Target, UPF0102 protein TPSD3_11435 from Gammaproteobacteria (possibly one domain of it): MPSSASQQQLGRWAEDTARRHLCAQGLTWLCSNYRCRFGEIDLIMQQGEVIVLVEVRYRKNTHYGGAAVSIDARKQQRLLHTASHYLQHHPELADCTCRFDAVLLEGDLHSPQLDWVIDAFQAS

Starting minibinder, 67 residues: EKKISSEDIREAFKSLQEMWKAAKAGDEEAFEKAAKALKSLIKRFPNEGEKEFFRQRVRIFKRRFNR

In silico complex, binder last:
Amino acid sequence: MPSSASQQQLGRWAEDTARRHLCAQGLTWLCSNYRCRFGEIDLIMQQGEVIVLVEVRYRKNTHYGGAAVSIDARKQQRLLHTASHYLQHHPELADCTCRFDAVLLEGDLHSPQLDWVIDAFQAS
Amino acid sequence: EKKISSEDIREAFKSLQEMWKAAKAGDEEAFEKAAKALKSLIKRFPNEGEKEFFRQRVRIFKRRFNR
Repeated sequence: MPSSASQQQLGRWAEDTARRHLCAQGLTWLCSNYRCRFGEIDLIMQQGEVIVLVEVRYRKNTHYGGAAVSIDARKQQRLLHTASHYLQHHPELADCTCRFDAVLLEGDLHSPQLDWVIDAFQAS
Repeated sequence: EKKISSEDIREAFKSLQEMWKAAKAGDEEAFEKAAKALKSLIKRFPNEGEKEFFRQRVRIFKRRFNR
């Protein structure tokens, strides 16, 4: 049966696709899948003096109006706590500010639609 | 009974960016104003992880004025 791609394989593809897109937009990749006891962050990128923390999501079905890319309160708490842990261990980034972005990938793996939501916490 | 809202998170990040800009500019008055606003906002946050994130940023950025 052709639906054998694992959830892990799809997640890695989505993160790699997002990373490549963000690099093409001028961001520098710092880390993927940063994990600590408080949670995990899918991608950590840098744009000048801004550390960009990225949540990556993939939705296969484009025919359902997808929920807007949003980060619920519990996820926000974990992301912020994890980001604090990352920054504590990277004093060379101490003078940077940070923001949270989201990347949503939708549709077919060969030609996905990509939506990059800058400042996902501050989005109107 | 107090709940954090998405507006409170957005305002906290606004204050964070203002603090960062003030630190970069050497504008201690603007920094302290933004830091005071941020500290007041995060007192209502229910989770220590969120509070710790913002407290860490305040501490780090303030070091620019203590040199």

The binder's first and third helices lie across a target helix carrying Gln77, Leu80 and Ser84, and reach the neighbouring strand residues Thr97, Cys98 and Phe100. Target loops supply Glu49, Ala94 to Cys96, and Phe121. All structures and binding changes here are computed, not measured.

## Round 1

Scoring of K3A with I9L places the pair above the starting design in predicted binding. In the binder's opening loop, Ala3 touches target Ala73, where lysine had no steady contact. On helix 1, Leu9 keeps isoleucine's contact with target Phe121 and adds Gln76. Either gain could be responsible, and this becomes the current lead.

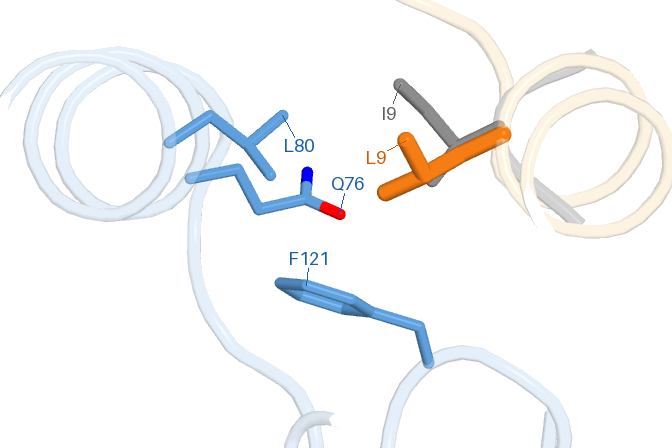
I9L beside target Gln76, Leu80 and Phe121, with the old side chain gray, the new one orange and target residues blue. In every panel, a dashed line is a polar contact in that particular model; only those that persist from model to model count as bonds in the text.

## Round 2

Provided L16I and F54N are present, the binder's hold is expected to loosen sharply, with no reliable placement on the target. Binder Leu16 and Phe54 only graze target Thr97 and Leu80, respectively, so contacts explain little. These hydrophobic residues may support the binder's own fold.

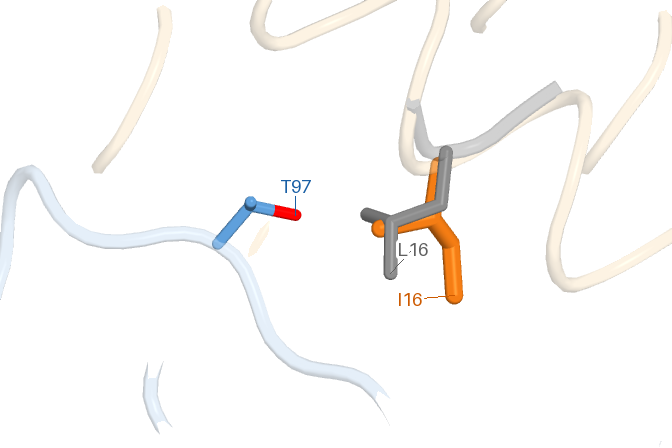
L16I near target Thr97.

## Round 3

When introduced together, E50T and R57A greatly impair predicted binding and leave the pose uncertain. On helix 3, Glu50 rests against target Gln77 and Leu80, while Arg57 lies on target Leu87 and hydrogen-bonds to the Cys96 backbone. The shorter replacements probably lack that reach.

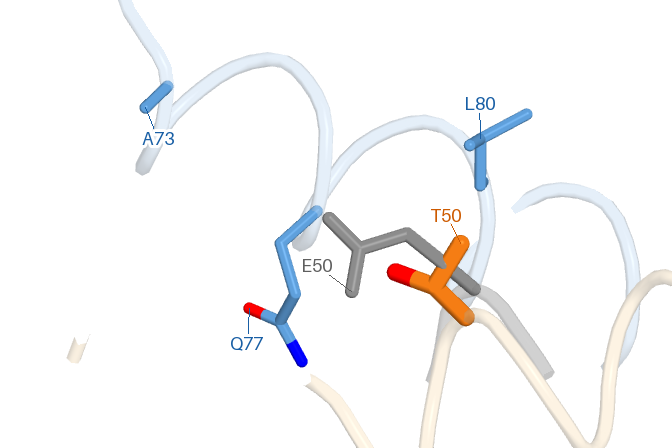
E50T with target Ala73, Gln77 and Leu80.

## Round 4

Scoring puts R10T with W20R far below the current lead, and no dependable complex is predicted. On helix 1, Arg10 contacts target Gln122, while Trp20 covers target Glu49 and Thr97 and hydrogen-bonds to the Asp95 backbone. Flexible arginine may be a poor substitute for that broad ring.

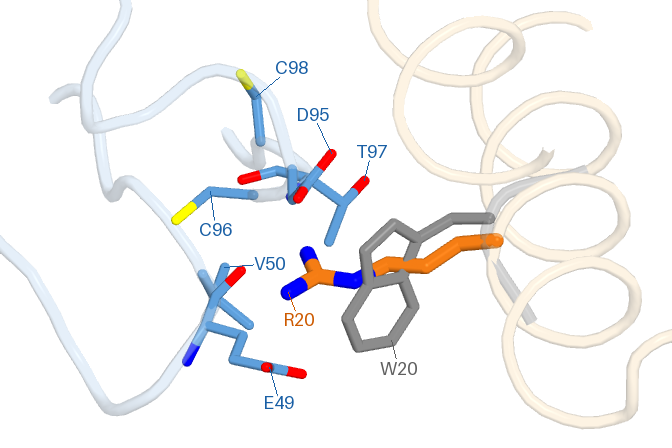
W20R among target Glu49, Asp95 and Thr97.

## Round 5

With F13N and F61N, the modelled hold weakens drastically and the binder's position is unresolved. Binder Phe13 sits against target Leu80, Phe100 and Phe121, and binder Phe61 against Cys96 and Thr97. Small, polar asparagines would probably leave these largely nonpolar surfaces poorly covered.

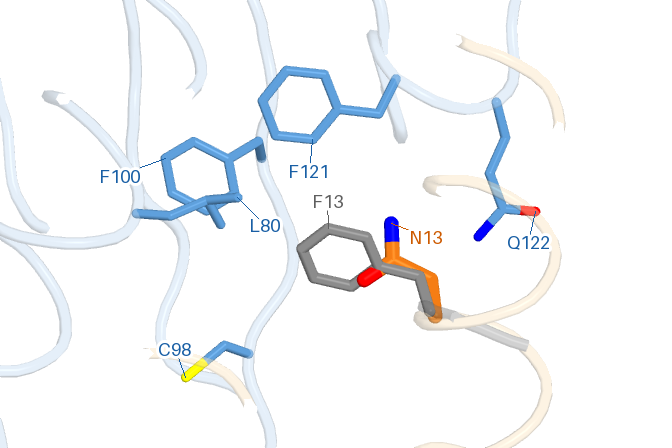
F13N facing target Leu80, Phe100 and Phe121.

## Round 6

Introducing L9M and R57T severely impairs predicted binding, with no trustworthy pose. Methionine could plausibly cover target Gln76 and Phe121 as Leu9 does, but threonine can hardly reach the target's Cys96 backbone. Both variants lacking Arg57 fare badly, which implicates it without isolating it.

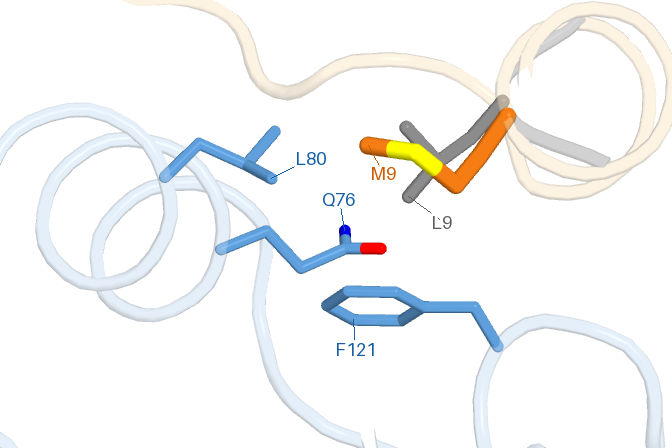
L9M beside target Gln76, Leu80 and Phe121.

## Round 7

L9W with E50W ranks far below the current lead in predicted binding, and the docking is uncertain. Binder Leu9 and Glu50 meet adjacent parts of the target helix, at Gln76 and at Gln77 and Leu80. Two bulky rings may crowd this stretch.

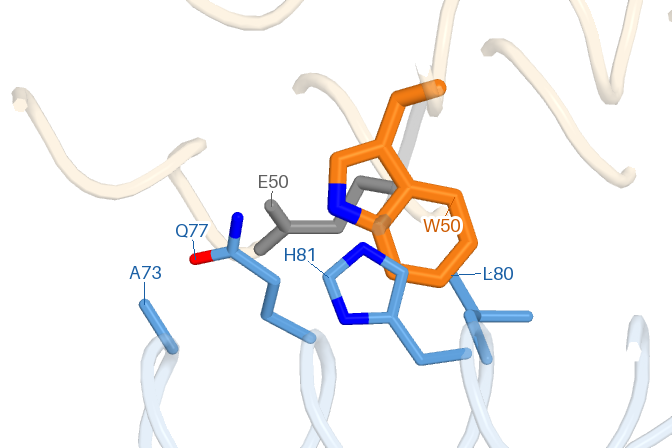
E50W near target Gln77, Leu80 and His81.

## Round 8

Provided F53V and I60R are present, the binder's hold is predicted to tighten. On helix 3, Phe53 lay against target Leu80, Ala83, Ser84 and Cys98, whereas the smaller Val53 meets Leu87 and Gln88. Arg60 retains isoleucine's contact with target Ala94, and its positive charge adds a salt bridge to Asp95.

The pose shifts too. Binder Ser6 gains target Gln77, and binder Leu9 gains Leu80 and His81. Ala3 leaves target Ala73, and Leu9 and Phe13 both leave target Phe121. Reseating and charge pairing may each help, and this becomes the current lead.

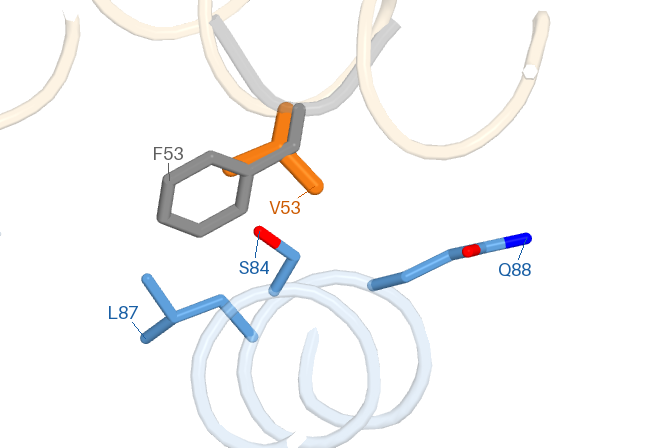
F53V with target Ser84, Leu87 and Gln88.

## Round 9

When introduced, R10A and Q17T have little effect on predicted binding. Ala10 gives up arginine's hydrogen bond to target Gln76 and its contact with Phe121. Thr17 preserves glutamine's bond to the target's Cys98 backbone and adds one to Thr97, while binder Phe13 loses Ser84 and Phe100. Gains may offset losses, and the current lead stays.

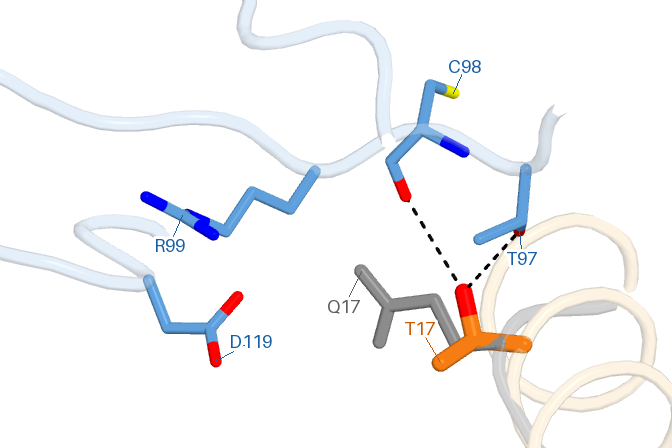
Q17T beside target Thr97 and Cys98.

## Round 10

Scoring of W20L with R60A places the pair far below the current lead, without a credible predicted pose. Binder Trp20 hydrogen-bonds to target Glu49 and covers Val50 and Thr97. Leucine offers less surface and no side-chain donor, and alanine cannot pair with target Asp95, so either loss could matter.

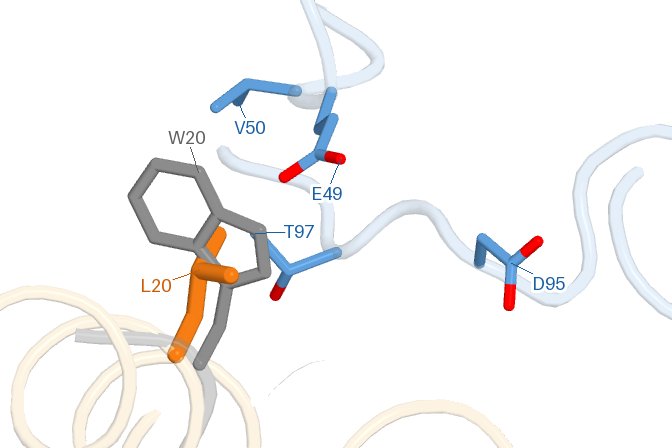
W20L near target Glu49, Val50 and Thr97.

## Round 11

With F13L and E50Q, the hold is expected to loosen greatly, and no pose is well supported. Binder Phe13 now spans target Leu80, Ser84, Cys98 and Phe100, perhaps too wide a patch for leucine. Binder Glu50 hydrogen-bonds to target His81, which glutamine could also do, though without the charge.

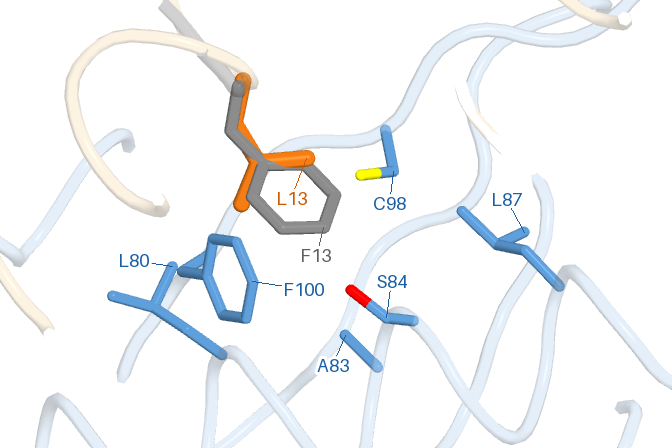
F13L facing target Leu80, Ser84, Cys98 and Phe100.

## Round 12

Together, R10I and F13L heavily impair predicted binding. Ile10 only brushes target Gln76 and Phe121, which arginine engaged. Leu13 keeps target Cys98 and Phe100 but loses Leu80 and Ser84. Since Arg10 was dispensable in round 9 and F13L also features in round 11, the missing ring is the likelier cause.

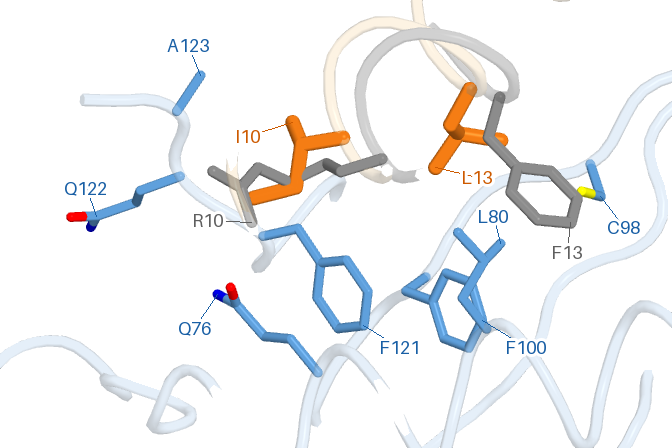
F13L and R10I with target Gln76, Leu80, Phe100 and Phe121.

## Round 13

R10Y with G49F scores level with the current lead in predicted binding and is not kept. Tyr10 stays on target Phe121 but drops the Gln76 hydrogen bond. On helix 3, where glycine merely skimmed target Gln88, Phe49 covers Phe38, Ser84, His85 and Gln88. The contacts do not explain why this extra coverage brings no gain.

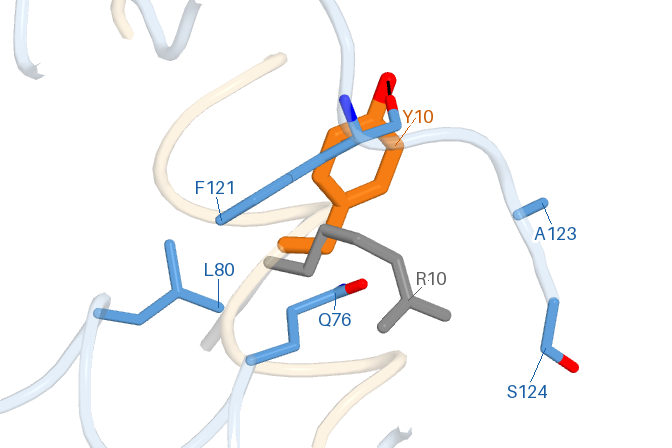
R10Y near target Gln76 and Phe121.

## Round 14

Provided F13W and N47W are present, predicted binding holds steady. Trp13 keeps target Leu80, Ser84 and Cys98, trading Phe100 for Ala83 and Leu87, which suggests that a larger aromatic also fits. In a binder loop, Trp47 settles on target Phe38, which asparagine hardly reached. Binder Trp20 loses its bond to target Glu49. The current lead is unchanged.

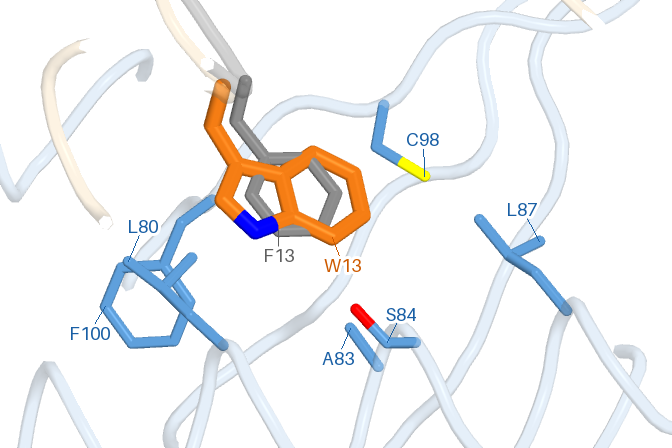
F13W among target Leu80, Ala83, Leu87 and Phe100.

## Round 15

When introduced, S15T and V53M improve predicted binding. Neither serine nor threonine at position 15 on helix 1 steadily touches the target. Met53 keeps valine's contacts with target Leu87 and Gln88 and extends to Ser84. Its long, flexible chain probably fits the target helix better, although Thr15 could contribute indirectly. Both mutations enter the current lead.

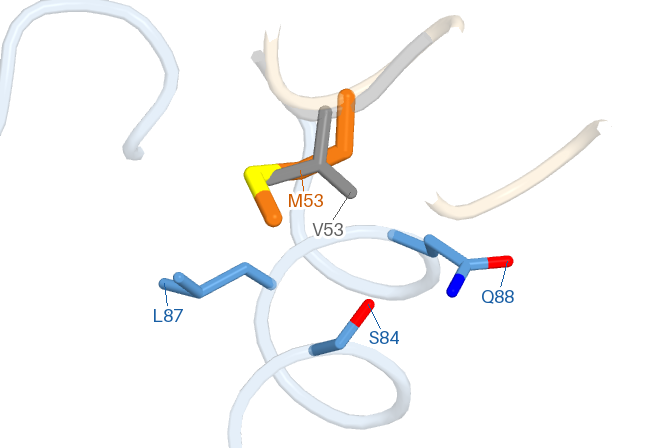
V53M against target Ser84, Leu87 and Gln88.

## Round 16

Scoring of I4R with S5V places the pair level with the current lead in predicted binding, so it is not adopted. In the opening loop, Arg4 loses Ile4's backbone hydrogen bond to target Gln77 and its contact with His81. Position 5 stays clear of the target either way. A new bond from binder Gln17 to target Asp119 may compensate.

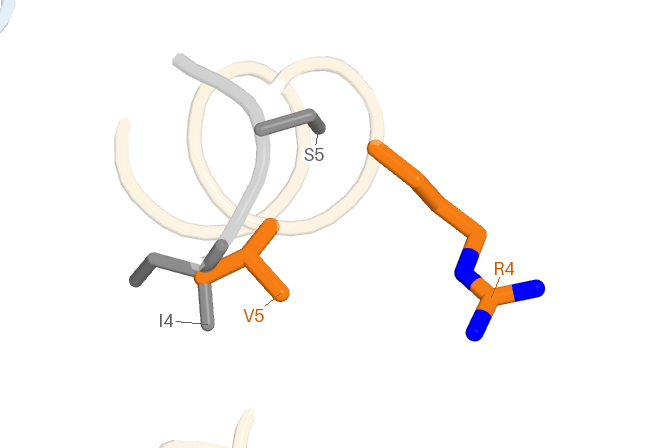
I4R and S5V, with no target residue close enough to draw.

## The resulting design

The best design is that of round 15, carrying K3A, I9L, S15T, F53M and I60R. It has a confidently modelled interface and far better predicted binding than the start.

Final sequence: EKAISSEDLREAFKTLQEMWKAAKAGDEEAFEKAAKALKSLIKRFPNEGEKEMFRQRVRRFKRRFNR

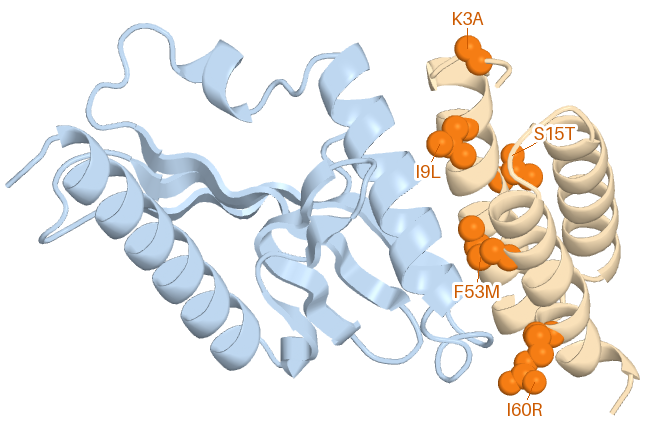
The final complex, with the target pale blue, the binder pale orange and side chains that differ from the start as orange spheres.

## What the target wants

Because mutations came in pairs, each preference is an inference. The predictions favor an aromatic at binder position 13, over target Leu80 and Cys98, and tryptophan at 20, over Val50 and Thr97. Along the target helix, they favor leucine at 9, glutamate at 50 beside His81, and methionine at 53 against Ser84, Leu87 and Gln88.

Around the target's Leu93 to Cys96 loop, they favor Arg57 for backbone hydrogen bonds, Arg60 opposite Asp95, and Phe61 for packing. Binder Arg64 also pairs with target Glu49, though it is untested. Position 17 suits a polar side chain that can bond to the target's Cys98 backbone.

Binder positions 4, 5, 10, 47 and 49 appear tolerant, but added aromatic bulk at the last three brings no predicted gain. The predictions argue against shrinking residues 13, 20 or 57, placing tryptophans at both 9 and 50, or making the hydrophobic positions 54 and 61 polar.